# Substitutions in a minibinder against a Dermacoccus DUF1877 family protein

The target was a DUF1877 family protein from Dermacoccus.

Target sequence: MALQIDYFAAASDDEAAALVNLETGVRSIPFDDESDAPAVEYDVVPSQVVDPGLALGYLNELLTGVPVEEFVTNGWPALVATSDDEQKFVLQVDPGFVALMSTREGPFDDLAAQWAAVEAPEDADEWDADPRELGEFLAQFVALALTAGDEGKHVYCWLWP

Starting binder sequence: SVQEHLEEVLRRVRALGPSPEADLVKRALTKIAKNPDLSDEERILLIAILFSIHRRRVERRNQ

Predicted starting complex, target first:
Amino acid sequence: MALQIDYFAAASDDEAAALVNLETGVRSIPFDDESDAPAVEYDVVPSQVVDPGLALGYLNELLTGVPVEEFVTNGWPALVATSDDEQKFVLQVDPGFVALMSTREGPFDDLAAQWAAVEAPEDADEWDADPRELGEFLAQFVALALTAGDEGKHVYCWLWP
Amino acid sequence: SVQEHLEEVLRRVRALGPSPEADLVKRALTKIAKNPDLSDEERILLIAILFSIHRRRVERRNQ
């Protein structure tokens, strides 16, 4: 089974953490009987290849020069929650990276091609991620980052590895 | 312990075989284990998460 990753915006760690036990991703939340409020719906950027550590770390290195290992150790997304079965996680995406993404403008074809090339082994015949898939992700993630910034929210990911 | 967990995960990275990013992953795992801003529980979980990400990337290449 490939990674299942859902990026979304939330106003707080507590809000994001509440999603960790979802079995089907972040698309919708059950109705909150105690608050008598409708379920919160999230704009989700889904992926099976763009993880919040290595994949985003390579993109961040391409744009900032910060090595991937520093991204995953110094700016590693904060662990926000772990599910009861310990198989699913909510992480906060590095706020500096989110801010950087919120300033990007399309078209994303060239950036996606560069990102795909950075992740490829030097002599490999096969690529881990399709540049078209990365470009679609970039467009959606930049929009998510921009909206999150406009609403005073943070970006998180729900991760089922 | 964090150190015992790290050593087991490093062994598992090695067992996956060579890959272009394996040395980077080993260094990152080690730095997470030593990160003073993390609790031991956070260190253990983040090490496991990074390993799971790496394993899935290696498996995808082999498909």

All structures and binding effects described here were computed, and none was measured.

## V13I and S52L

The first variant combined V13I and S52L and was a far poorer predicted binder than the start. Binder position 13, in helix 1, had no stable target contact either way, while position 52, in helix 3, stayed against target Pro161. Binder Arg56 lost its hydrogen bond to the backbone of target Met1, but the contacts did not clearly explain so large a drop. The start remained the working design.

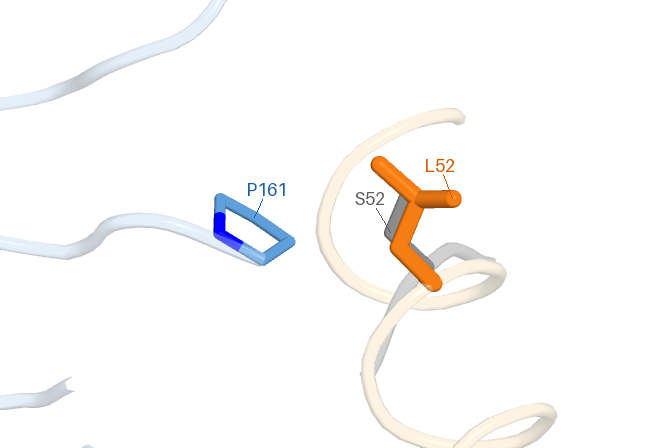
S52L beside target Pro161, with the old side chain gray, the new one orange and the target blue. Only one of the repeated predictions is pictured each time, with dashes for its possible hydrogen bonds; only those that persist from model to model count as bonds in the text.

## N35S

The predicted effect of N35S was negative. Binder Asn35, in a loop, had hydrogen-bonded to the backbone of target Thr73. Serine made no lasting contact, probably because it was too short, and was not kept.

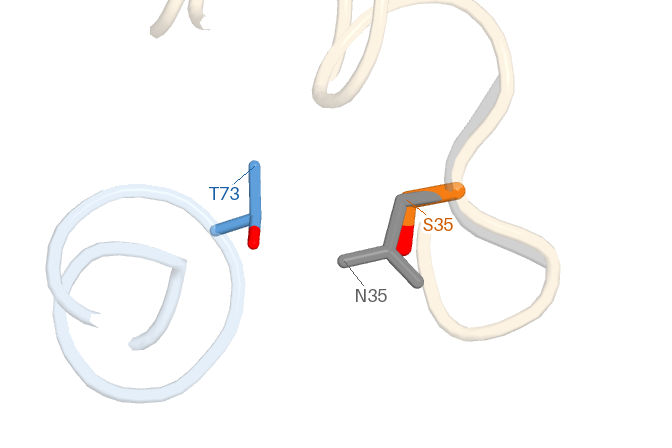
N35S with target Thr73.

## L16G and R55V

With L16G and R55V, predicted affinity was much lower. Neither binder Leu16 nor Arg55 had consistently touched the target, yet the variant could not be placed reliably. Glycine and valine both favor helices less than the residues they replaced, so either may have weakened the fold.

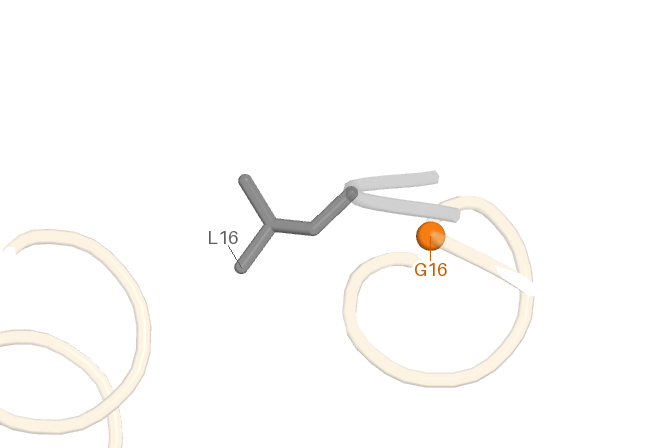
L16G, with no target residue near enough to draw.

## I53T

I53T gave a far poorer predicted binder. Binder Ile53, in helix 3, had rested against target Asp51, Leu54 and Trp76. With threonine, no dependable binding mode emerged, suggesting that a smaller, polar side chain suited this largely nonpolar patch badly.

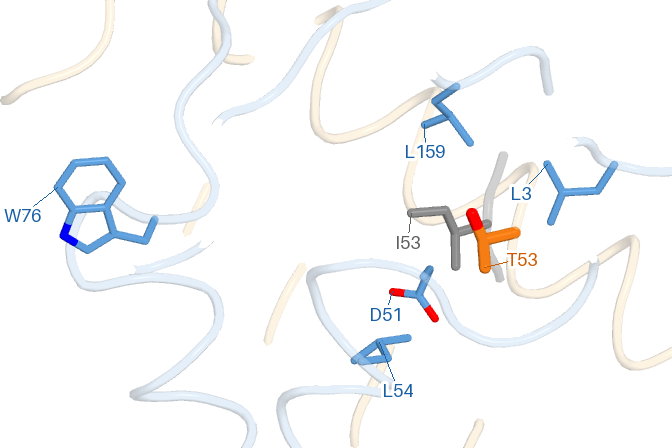
I53T among target Leu3, Asp51, Leu54, Trp76 and Leu159.

## L24F

L24F had a strongly negative predicted effect. Binder Leu24, in helix 2, had lain against target Val68, whereas the variant's position on the target was uncertain. Phenylalanine is also hydrophobic, so its bulk or shape may have been the problem.

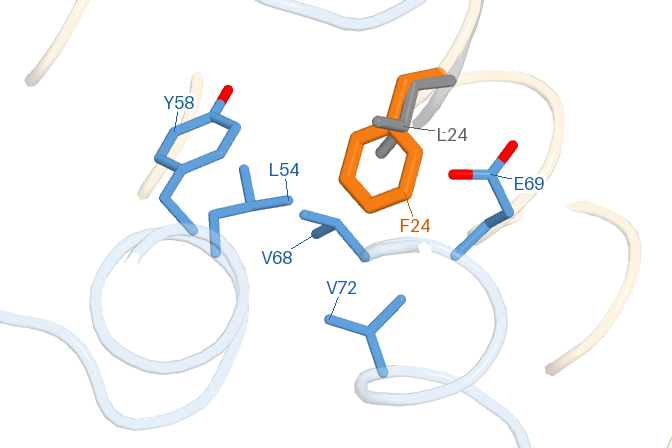
L24F near target Leu54, Tyr58, Val68, Glu69 and Val72.

## S52L and H54Y

Pairing S52L with H54Y produced a better predicted binder than the start. Binder Leu52 kept the contact with target Pro161. Binder His54 had only grazed target Leu54, while Tyr54 settled against it, and binder Glu21 gained a hydrogen bond to target Tyr58. The larger side chains plausibly buried more nonpolar surface, though neither substitution was tested alone. Both entered the working design.

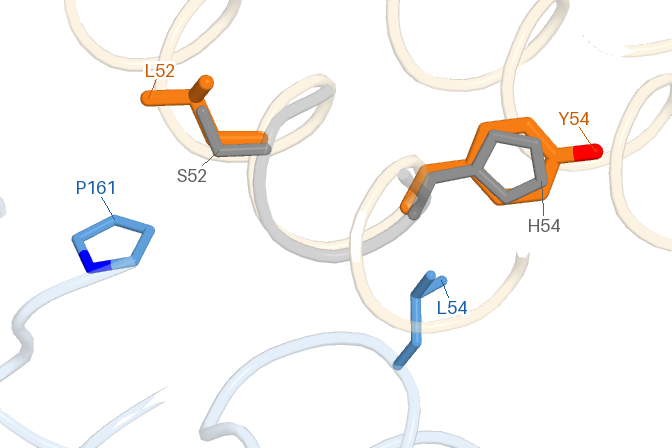
S52L and H54Y with target Leu54 and Pro161.

## R60K

Predicted affinity was lower with R60K. In the new working design, binder Arg60 in helix 3 touched target Val49 and formed a salt bridge with target Asp128. Lysine still touched both but lost the bridge, suggesting that charge alone could not replace arginine's reach and geometry.

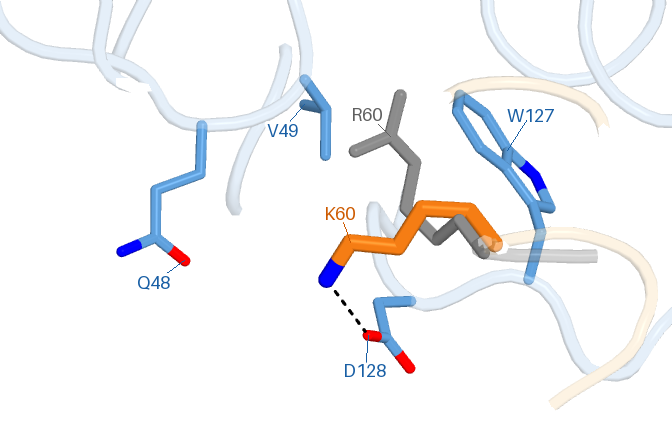
R60K near target Gln48, Val49, Trp127 and Asp128.

## R56F

R56F left predicted affinity about unchanged. Binder Arg56, in helix 3, had contacted target Met1 and Leu3 and hydrogen-bonded to the Met1 backbone. Phenylalanine instead lay against target Ala2 and Leu3, perhaps offsetting the lost bond with nonpolar contact. The working design kept arginine.

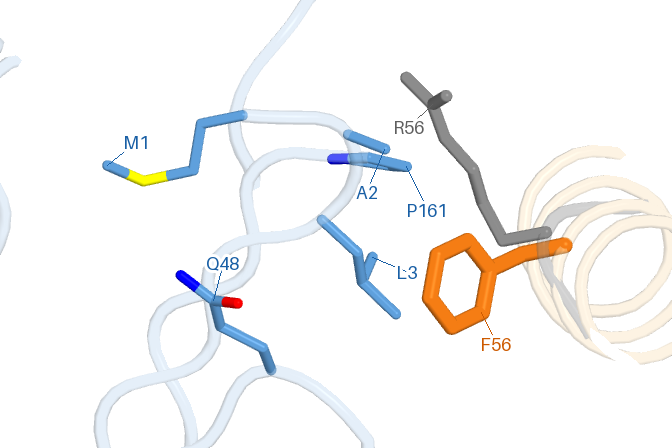
R56F with target Met1, Ala2, Leu3, Gln48 and Pro161.

## I32K and I53A

The variant carrying I32K and I53A was a much poorer predicted binder. Binder Ile32, in helix 2, had met target Thr73, and binder Ile53 had met target Asp51, Leu54 and Leu159. No convincing complex was obtained. Lost hydrophobic packing was a likely cause, but the two substitutions' shares could not be separated.

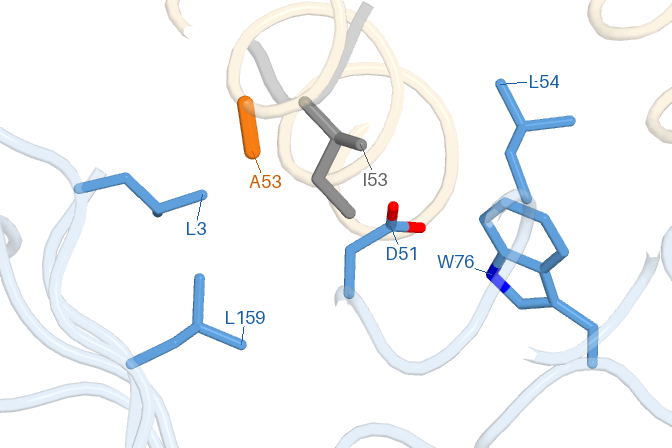
I53A among target Leu3, Asp51, Leu54, Trp76 and Leu159.

## R60M

For R60M the predicted effect was negative. Methionine stayed against target Val49 but lost all contact with target Asp128, while binder Pro20 gained a contact with target Glu122. As with lysine, the missing salt bridge was a plausible cause, and Arg60 stayed.

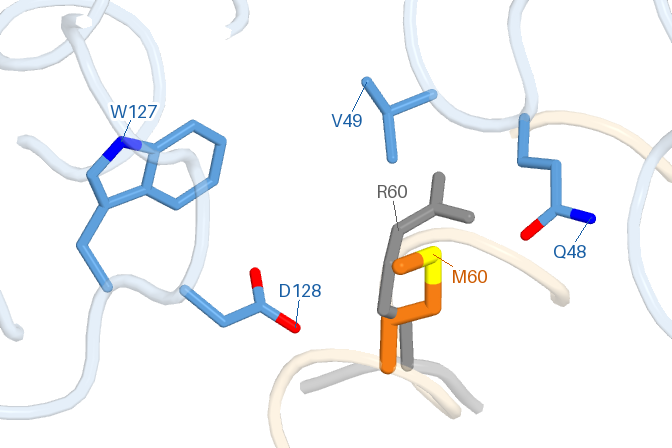
R60M near target Gln48, Val49, Trp127 and Asp128.

## A48L

Predicted affinity was higher with A48L. Neither alanine nor leucine at this helix 3 position made a persistent target contact, so the contacts did not explain the gain. Leucine may have improved the binder's internal packing. It joined S52L and H54Y in the working design.

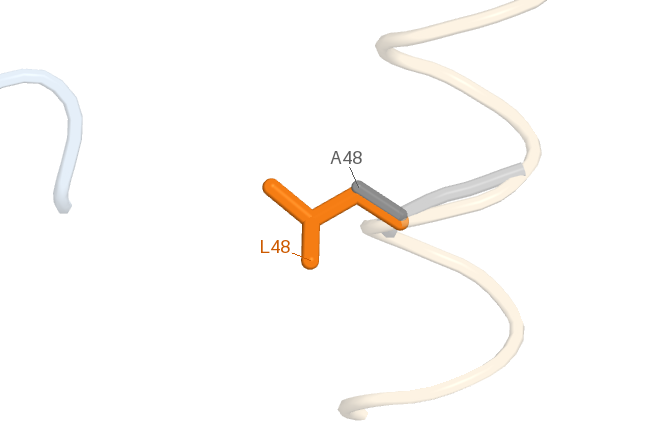
A48L, with no target residue close enough to show.

## L45F and R57A

Together, L45F and R57A had a large negative predicted effect. In helix 3, binder Leu45 had touched target Leu79, while binder Arg57 had formed salt bridges with target Asp51 and Glu119 and leaned on target Leu54 and Tyr58. The variant had no reliable placement. Losing the bridges was a likely reason, although the bulkier Phe45 may have contributed.

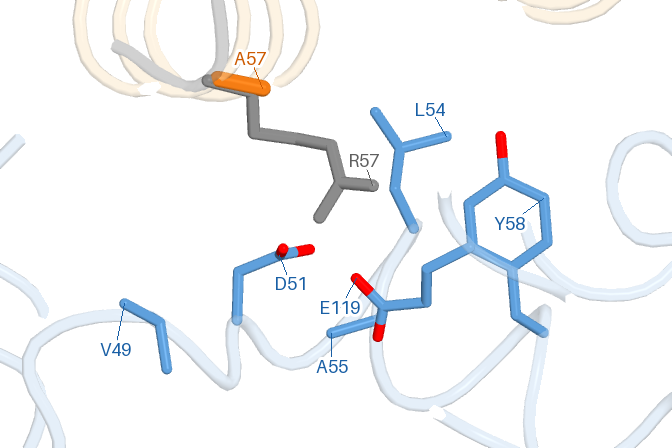
R57A, with the variant laid onto the earlier design's pose, near target Asp51, Leu54, Tyr58 and Glu119.

## V13I

Alone, V13I had a roughly neutral predicted effect and was not retained. Binder position 13 still made no lasting target contact. Binder Pro20 and Leu46 gained contacts with target Glu122 and Leu79, respectively, while binder Asn35 lost its hydrogen bond to target Thr73. Ile13 was tolerated alongside Leu52 here, so the first variant's drop apparently depended on the surrounding sequence.

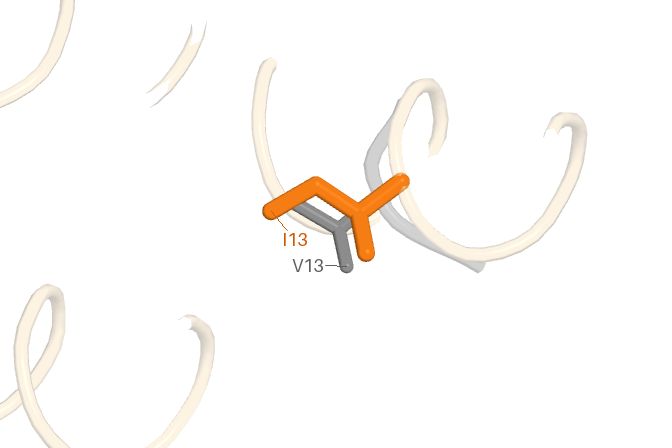
V13I, with no target residue within drawing range.

## L24E and R60M

Combining L24E with R60M made predicted affinity much lower. Binder Glu24 exchanged leucine's contact with target Val68 for a hydrogen bond to target Tyr58, and sat near the like charge of target Glu61. Binder position 60 lost its contact with target Val49. Repulsion and lost packing probably hurt, but R60M had already been unfavorable alone.

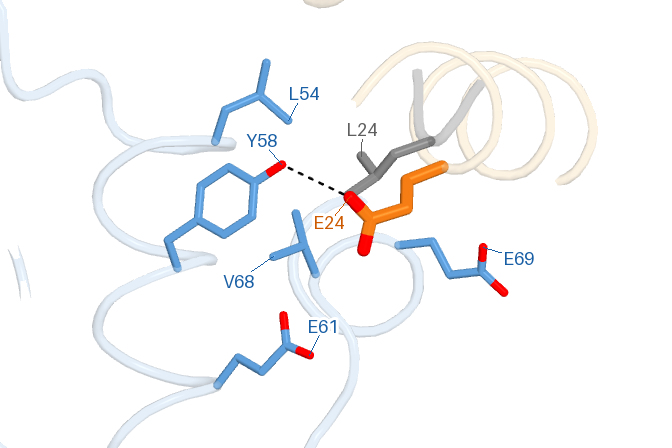
L24E near target Leu54, Tyr58, Glu61, Val68 and Glu69.

## I53Y

The I53Y variant was a far poorer predicted binder. Tyrosine kept isoleucine's contacts with target Asp51 and Leu159 and also reached target Ile5 and Pro161. However, the binder shifted, separating its Tyr54 from target Leu54 and its Arg60 from target Val49. The ring seemed too large for the original fit.

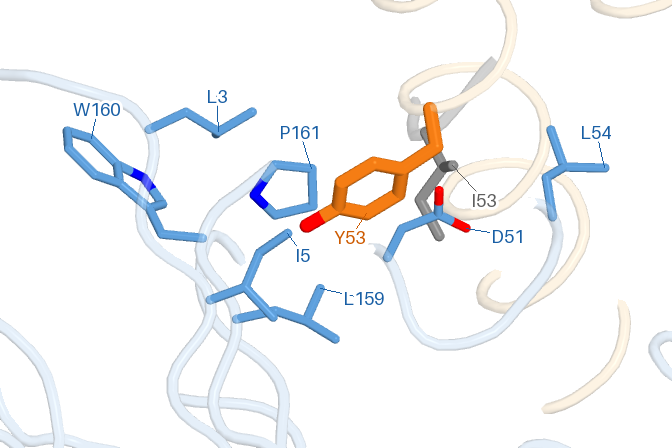
I53Y with target residues including Ile5, Asp51, Leu54, Leu159 and Pro161.

## V25Y and I53V

The predicted effect of V25Y with I53V was strongly negative. Binder Val25, in helix 2, had touched target Leu54, and binder Ile53 had touched target Asp51 and Leu159. The variant's binding mode was unresolved. Crowding at 25, a gap at 53, or both could have been responsible.

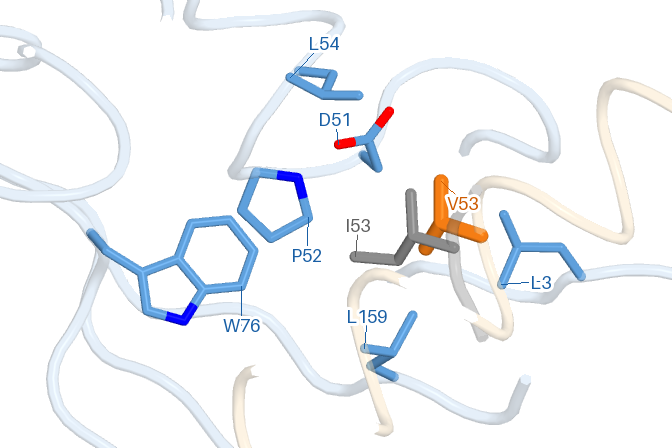
I53V with target residues including Asp51, Leu54, Trp76 and Leu159.

## R43K

R43K made no appreciable difference to predicted affinity. This helix 3 position had no sustained target contact before or after, and the charge was conserved, which probably explained the tolerance. The working design kept Arg43.

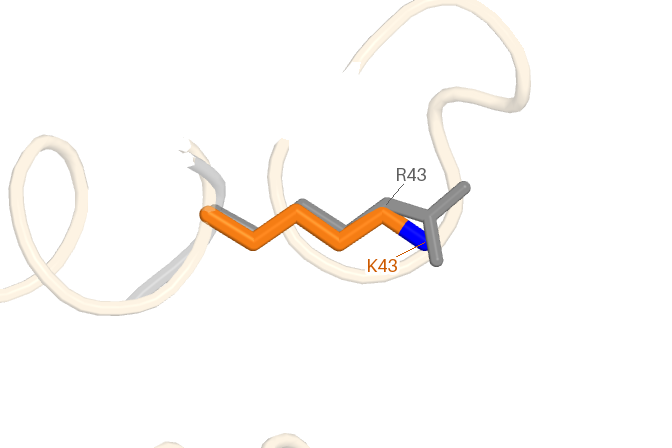
R43K, with no target residue near enough to appear.

## L50I and R57L

L50I plus R57L yielded a much poorer predicted binder. Binder Leu50, in helix 3, had nestled against target Leu54 and Trp76, and a leucine at binder position 57 could not form arginine's salt bridges with target Asp51 and Glu119. The modelled complex was unreliable, perhaps through lost charge pairing, altered branching at 50, or both.

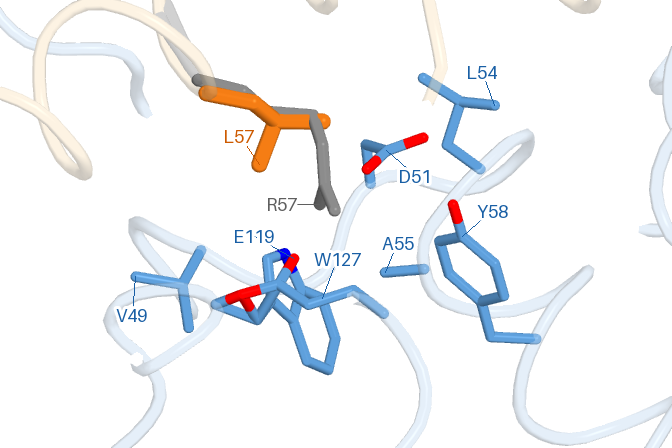
R57L with target residues including Asp51, Leu54, Tyr58 and Glu119.

## R56H and R57E

Predicted affinity was far lower with R56H and R57E. Binder Arg56 had touched target Leu3, and binder Arg57 had paired with target Asp51 and Glu119. The variant found no well-defined position. Glutamate would be expected to repel those acidic residues, although its effect was not isolated from that of His56.

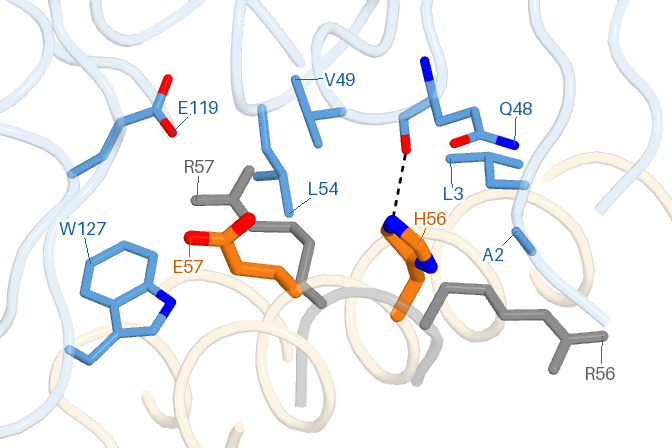
R57E and R56H with target residues including Leu3, Val49, Leu54 and Glu119.

## The final design and what the predictions favored

The best design carried A48L, S52L and H54Y and was a far better predicted binder than the start.

Final sequence: SVQEHLEEVLRRVRALGPSPEADLVKRALTKIAKNPDLSDEERILLILILFLIYRRRVERRNQ

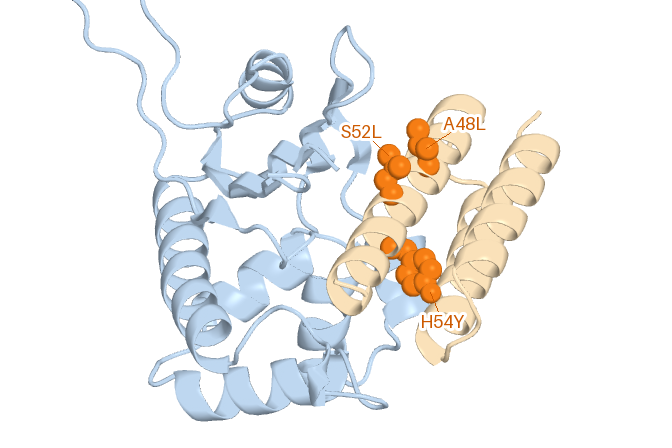
The whole final complex, with the target pale blue, the binder pale orange and the side chains that differ from the start as orange spheres.

The predictions favored a closely fitted hydrophobic face on helix 3. Binder Leu45, Leu46, Ile49 and Leu50 covered target Leu79, Trp76, Phe89 and Leu54. Isoleucine was preferred at binder position 53, where threonine and tyrosine were each strongly unfavorable, as were paired substitutions containing alanine or valine. Binder Leu52 and Tyr54, against target Pro161 and Leu54, helped as a pair, and binder Leu48 helped without lasting target contact. On helix 2, the predictions favored keeping the aliphatic Leu24, Val25 and Ile32, though only position 24 was changed alone.

Around this face, the favored design offered complementary polar groups. Binder Arg57 paired with target Asp51 and Glu119, and binder Arg27 and Lys31 with target Glu69. Binder Glu21 and Asn35 hydrogen-bonded to target Tyr58 and the Thr73 backbone, respectively. Arginine was preferred to lysine or methionine at binder position 60, although its salt bridge was absent from the final model, while position 56 tolerated phenylalanine.

The predictions argued against aromatic bulk at binder positions 24 and 53, a shorter side chain at 35 or 53, and probably negative charge near the target's acidic residues or helix-weakening substitutions. They also favored keeping binder Arg57, since every variant that replaced it, always alongside another substitution, had far lower predicted affinity.